Interviewer: How does a small helical binder grip a surface where greasy methionines and prolines lie among charged side chains and exposed backbone? The target is a DUF1579 domain-containing protein from Alphaproteobacteria.

Target sequence: MEAQTEREQSPEEGWLRRLVGEWNVEAPAPDGEGTIKGRETARLFGSWVLLEGSSQMPDGSVHASLMTLGFDPARGRVVGNWVGSMMSHLWVYEGGLDAAGTTLTLDTSGPAMDGSGASADYQDVITFEGEDTRILTSRQRQPDGAWRDLFCVRYSREG

Starting binder: SKLSEEERQRLREELFMLYIRLYYFNQMKKELKEELEEVEDSPPDPGMSPEEREEKIEELKREIEFFEVKIEAVKEAIKEVREELKQ

In silico complex, binder last:
């Protein structure tokens, strides 16, 4: 039986490694006036990618974050988490690539936007535009089952 | 400041959630405005009477106004939380 030839890297592992590097971060300010700017450093930690980010909010405060992503071959899924210095909720991810291998969709759940304390389903959707630009769109599941975008973040590879 | 670090962190979390809510309401308003523009600028759907079309337009305008009110309320809440954090 020749099933034990050399193991090939999964498409998910290859995709995740494209995140490695230094990134400038930009998003529209929540009120539509100006741009939130930040930085993200992504590096390997064994088979995981660790992404450390910081952005300056409109009030001048710094929003720091840590994202961890990896591929779980037993489940065939990308898994990980996100935490922010301004939040106590741990966002736990599970997701995968689209058929084209271009877009990673990460499912998660957390506090609903209405402030009720209820839980809602969310997705963080990450698409590369070449090797030096990627877009993260965060969206919330609506009662009718549709997805509604919340915000969009552009990442540009630094030099 | 007279605020404890625990109180400051609670206000920071509230402020973050208010910023996210502002994104959400602005997106809802944007989508409604795009739908309104399409209805106003396109030929009527074959199965929609002129009265039904006008009712749809007025409904969209009311929904847009509703979210404009929500947006202003969130902006005021943001302002209040930012003032508390200065203490």

Designer: It has to cover the nonpolar patches while leaving polar groups with partners. Here the binder's first helix makes nearly all the contacts, lying across target loops and strands. Every structure and binding change we discuss is a computational prediction, not an observation.

Interviewer: What does R21Y do in the binder's first helix?

Designer: It is predicted to diminish binding. Arginine hydrogen-bonds to the target's M113 backbone and touches D114, whereas tyrosine rests against M113 and G115. Binder E13 also loses its hydrogen bond to the target's S88 backbone. In this setting, the ring apparently fails to repay those losses.

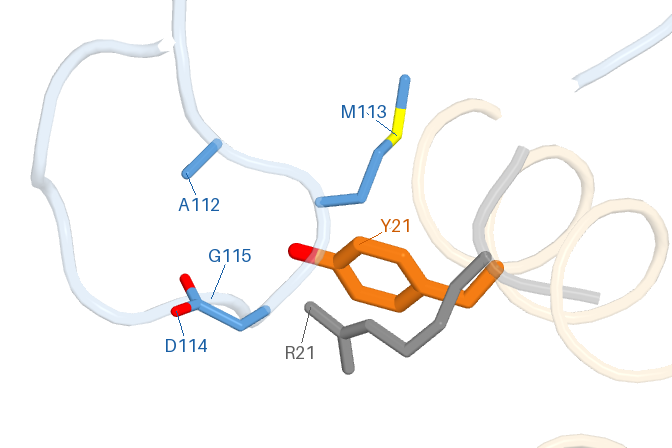
R21Y beside target A112, M113, D114 and G115, with the old side chain gray, the new one orange and target residues blue. Dashes in these pictures mark polar contacts in a single prediction; the text goes by what most predictions agree on, which may be fewer bonds.

Interviewer: And next door, L22V?

Designer: Predicted binding is essentially unchanged. The shorter valine keeps target P30 but no longer reaches D31, which binder K75 now touches. Gains and losses elsewhere may balance, and the starting design stays.

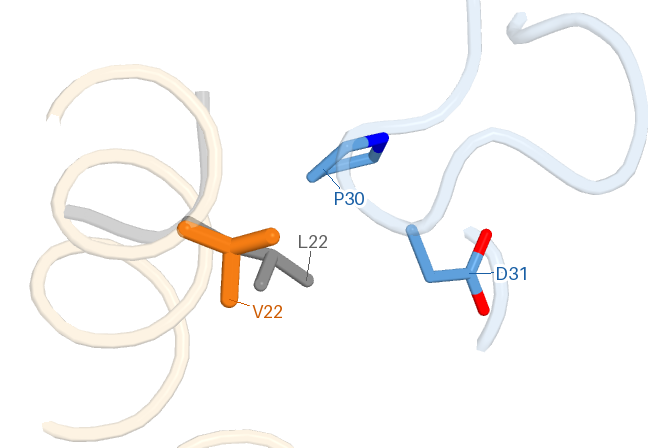
L22V with target P30 and D31.

Interviewer: How about L15F together with Y19R?

Designer: The pair is predicted to destabilize the complex. Originally, L15 grazes target D59 and Y19 lies against target P30, M57 and P58. The mutant cannot be placed reliably, so its contacts are unknown. A charge may suit that nonpolar patch poorly, but either mutation could be responsible.

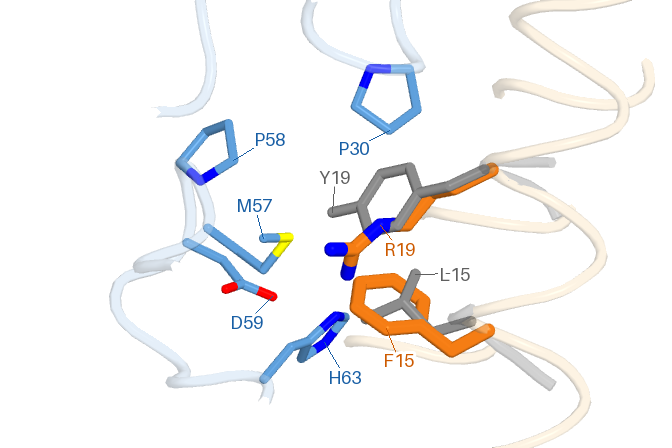
L15F and Y19R with target P30, M57, P58, D59 and H63.

Interviewer: What about E13G, in the same helix?

Designer: That is predicted to diminish binding. Glutamate touches target M86 and M87 and hydrogen-bonds to the S88 backbone. Glycine has no side chain and tends to loosen helices, either of which might matter, though the mutant's position is too uncertain to tell.

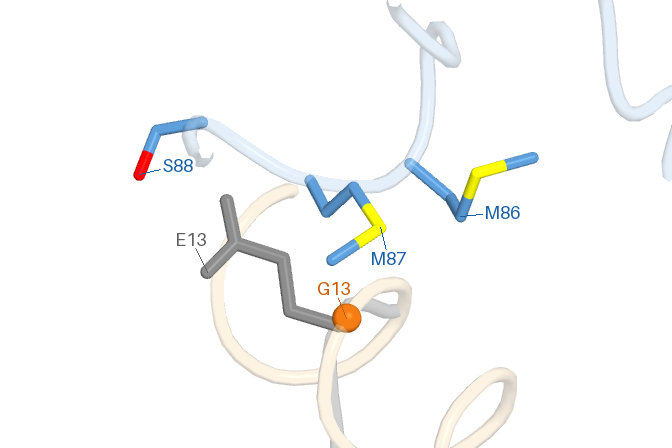
E13G with target M86, M87 and S88.

Interviewer: Suppose R21Y is paired with E58K, in the second helix?

Designer: A less stable complex is predicted. R21's hydrogen bond to target M113 is given up, and binder E58 has no lasting target contact to begin with. Without a trustworthy pose, I cannot say what lysine contributes.

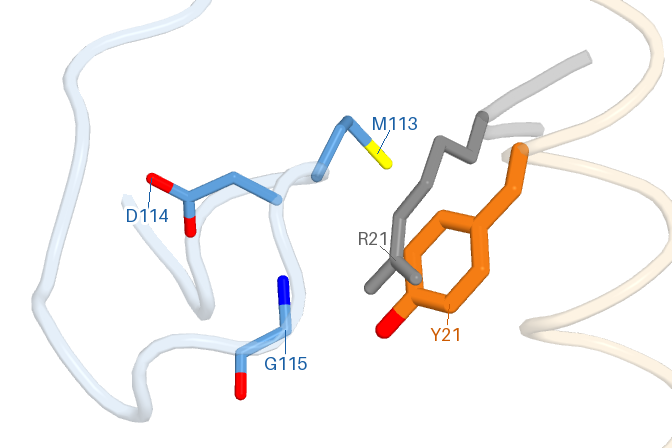
R21Y with target M113, D114 and G115.

Interviewer: What comes of I20L, back in the first helix?

Designer: It is predicted to boost binding, making this the best design so far. Both side chains touch target M113, so the contacts don't explain the gain. Leucine branches farther from the backbone and generally favors helices, which may help it settle.

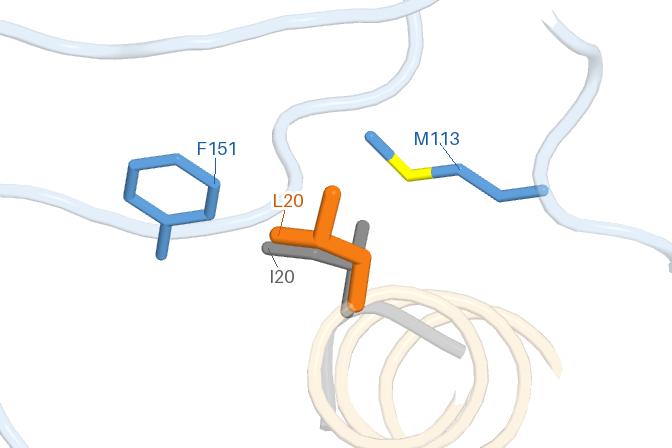
I20L with target M113 and F151.

Interviewer: And R21Y on top of I20L?

Designer: Now it is predicted to stabilize the complex, and it is carried forward. Tyrosine again trades the M113 backbone bond and D114 contact for a place against target M113 and G115. This time no contact is lost elsewhere. Only position 20 differs from the first attempt, so leucine presumably lets the ring sit more comfortably.

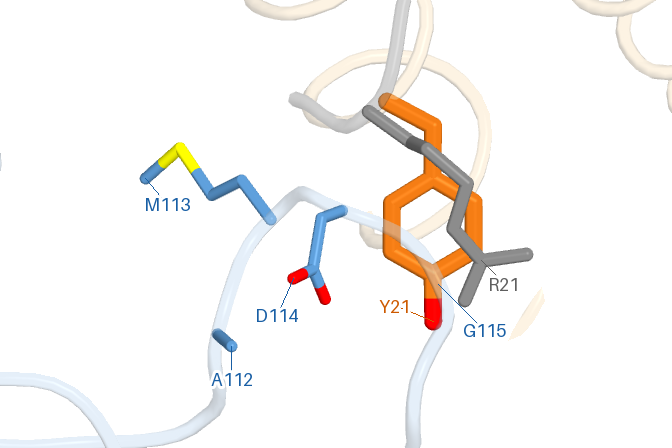
R21Y with target A112, M113, D114 and G115.

Interviewer: Next, Y19I with Y23F?

Designer: Together they are predicted to diminish binding relative to the best design so far. Isoleucine keeps target P30 but loses M57 and a hydrogen bond that Y19 makes here to D59. Phenylalanine retains target A29, P30 and F151 but, lacking a hydroxyl, drops the bond to the P28 backbone. Either loss could matter.

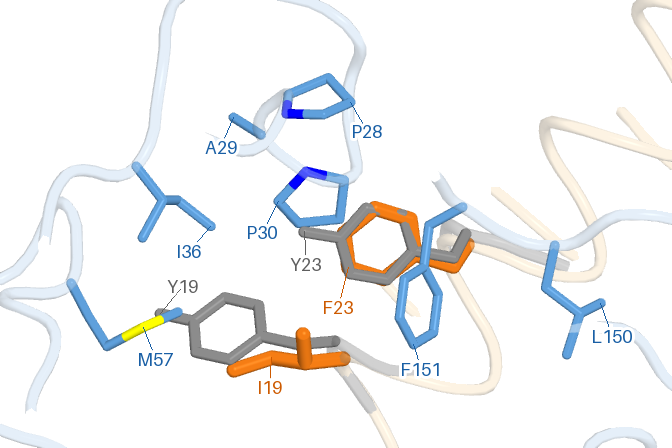
Y19I and Y23F with target P28, A29, P30, I36, M57, L150 and F151.

Interviewer: How does M17I fare?

Designer: It is predicted to destabilize the complex severely. Methionine only brushes target M87, P111 and A112, and isoleucine just M87. Binder F25 also loses target D114, and binder Q27 loses R148. Such light contacts hardly explain the size, but a stiffer, branched side chain may shift the helix.

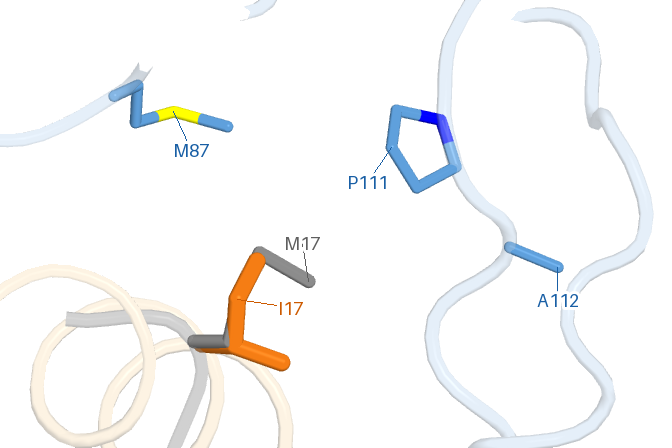
M17I with target M87, P111 and A112.

Interviewer: And F25M, farther along?

Designer: The prediction is diminished binding. The ring rests on target D114, while methionine finds no steady partner. Binder Y21 and Y24 also lose contacts with that loop, despite gains on the target's strands. A broad ring may help hold the loop against the helix.

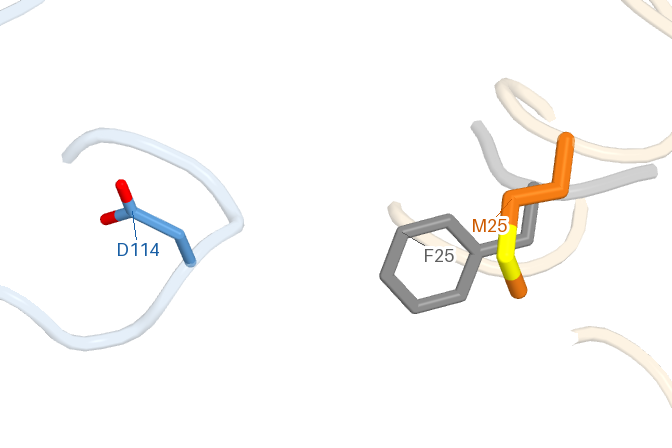
F25M with target D114.

Interviewer: What does F16Y change?

Designer: Predicted stability stays about level, so F16 remains. Tyrosine keeps target H63, M86 and M87 and adds M57. The site seems to accept the hydroxyl without rewarding it.

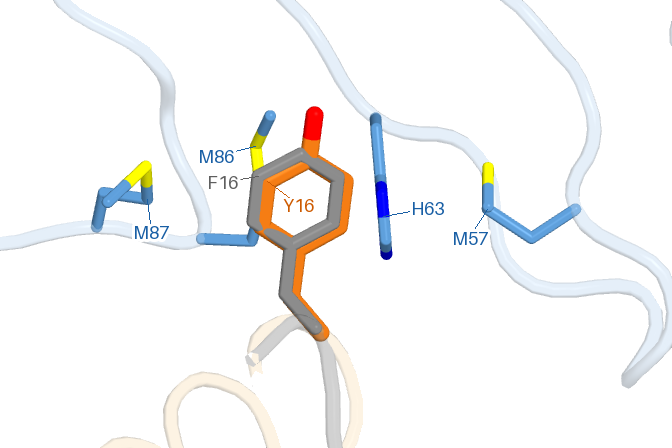
F16Y with target M57, H63, M86 and M87.

Interviewer: What happens with Y21W?

Designer: It is predicted to diminish binding sharply. Tryptophan keeps target M113 but loses G115, and binder Q27 parts from target R148. The double ring may be too bulky to lie along this loop as tyrosine does.

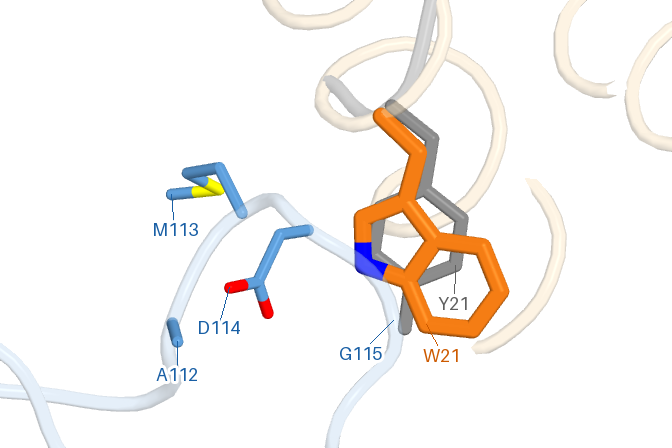
Y21W with target A112, M113, D114 and G115.

Interviewer: And F25W with M28A?

Designer: The pair is predicted to boost binding and becomes the best design so far. Tryptophan still meets target D114, and alanine still meets R148. Elsewhere, binder R12, L15 and F16 gain contacts with target M86, D59 and M57, respectively. A larger ring and a smaller neighbor may seat the helix better, but neither can be credited alone.

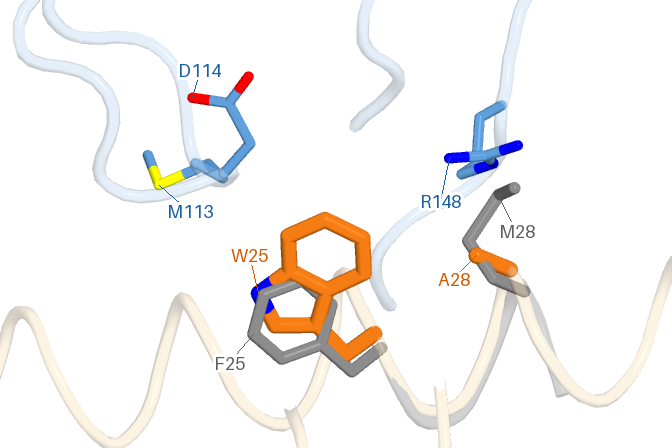
F25W and M28A with target M113, D114 and R148.

Interviewer: Where do R12K and Y24Q take that design?

Designer: They are predicted to destabilize the complex greatly. Y24 touches target M113, D114, Q140, R148 and L150, and hydrogen-bonds to Q142 and R148. Glutamine keeps only L150, while lysine loses R12's contact with target M86. Losing the ring that bridges loop and strands looks the likelier cause, though it isn't isolated.

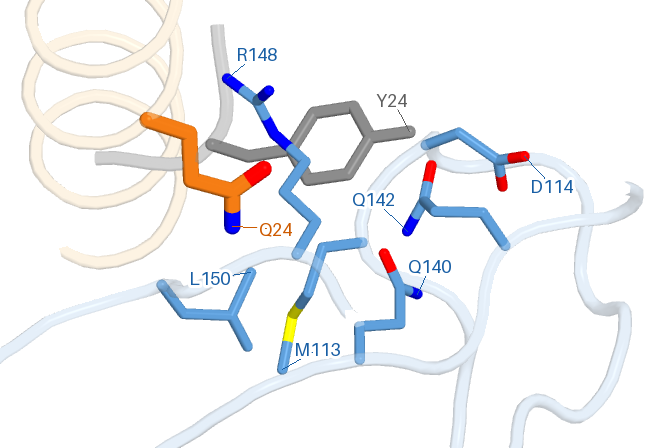
Y24Q with target M113, D114, Q140, Q142, R148 and L150.

Interviewer: How about Q27A with E65K?

Designer: Binding is predicted to hold roughly steady, and neither is kept. Alanine retains target R148 and gives up D149, suggesting that contact is dispensable. Position 65, in the binder's second helix, has no regular target partner with either charge.

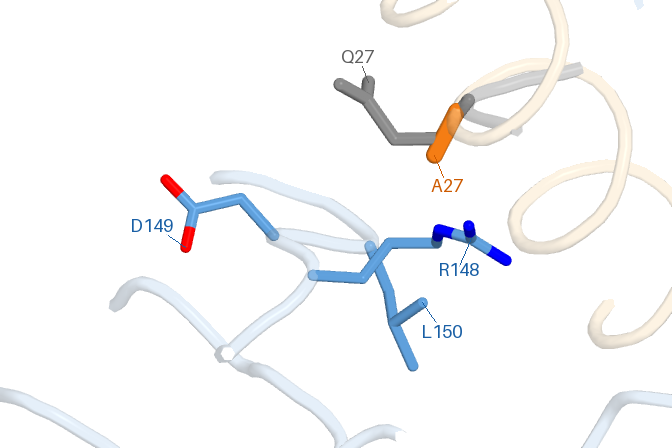
Q27A with target R148, D149 and L150.

Interviewer: And Q9R with E31D?

Designer: These are predicted to diminish binding. Arginine loses Q9's hydrogen bond to the target's S85 backbone and finds no stable replacement. Aspartate preserves the salt bridge to target R148 but, one carbon shorter, no longer nestles against it. Either end of the helix could account for the drop.

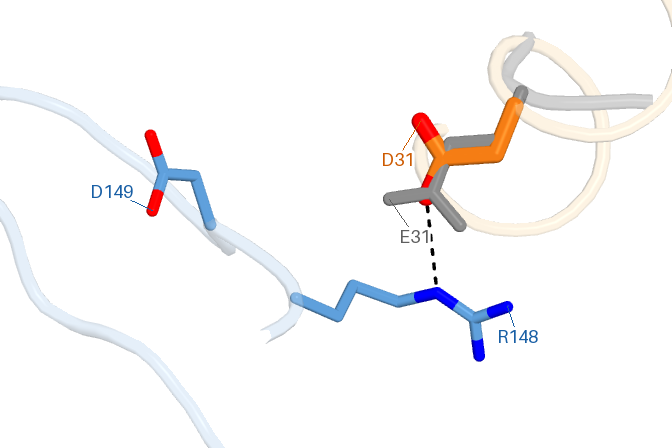
E31D with target R148 and D149.

Interviewer: What of Y19P with Y24F?

Designer: A much less stable complex is predicted. Proline keeps target P30 but loses M57 and P58. Phenylalanine preserves Y24's other contacts but not its hydrogen bonds to target Q142 and R148. Binder Q9, L15 and F16 lose contacts too, which would fit proline distorting the helix, though the missing hydroxyl may share the blame.

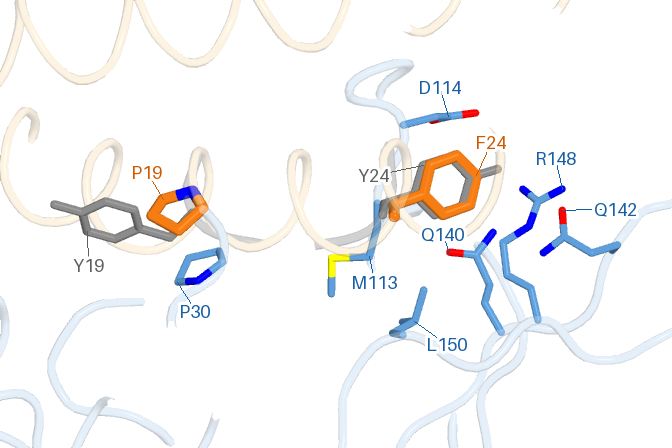
Y19P and Y24F with target P30, M113, D114, Q140, Q142, R148 and L150.

Interviewer: Which design is best overall?

Designer: The one carrying I20L, R21Y, F25W and M28A. It is predicted to bind far better than the start, with a confidently modelled interface.

Final binder: SKLSEEERQRLREELFMLYLYLYYWNQAKKELKEELEEVEDSPPDPGMSPEEREEKIEELKREIEFFEVKIEAVKEAIKEVREELKQ

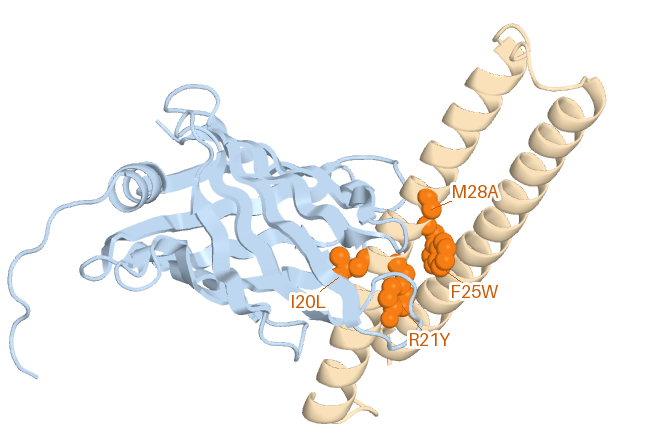
The final complex, with the target pale blue, the binder pale orange and side chains that differ from the start as orange spheres.

Interviewer: So what does this target want from a binder?

Designer: The predictions favor an unbroken helix with a row of aromatic side chains. Binder position 16 takes phenylalanine or tyrosine against target M86 and M87. Tyrosines at 19 and 23 flank target P30, and Y24 links the M113 loop to Q142 and R148, although these three were only changed in pairs of mutations. Along that loop, the preference is leucine at 20, tyrosine at 21 once that leucine is present, and a ring at 25, best as tryptophan with alanine at 28. Methionine is worth keeping at 17, as are the polar contacts of Q9 and E31 at the ends. Positions 22 and 27 appear to tolerate smaller residues.

The predictions argue against glycine at 13, isoleucine at 17, tryptophan at 21, methionine at 25 and combinations that replace the tyrosines at 19, 23 or 24, especially with a mid-helix proline. They also favor judging each side chain together with its neighbors, since one mutation can hurt in one setting and help in another.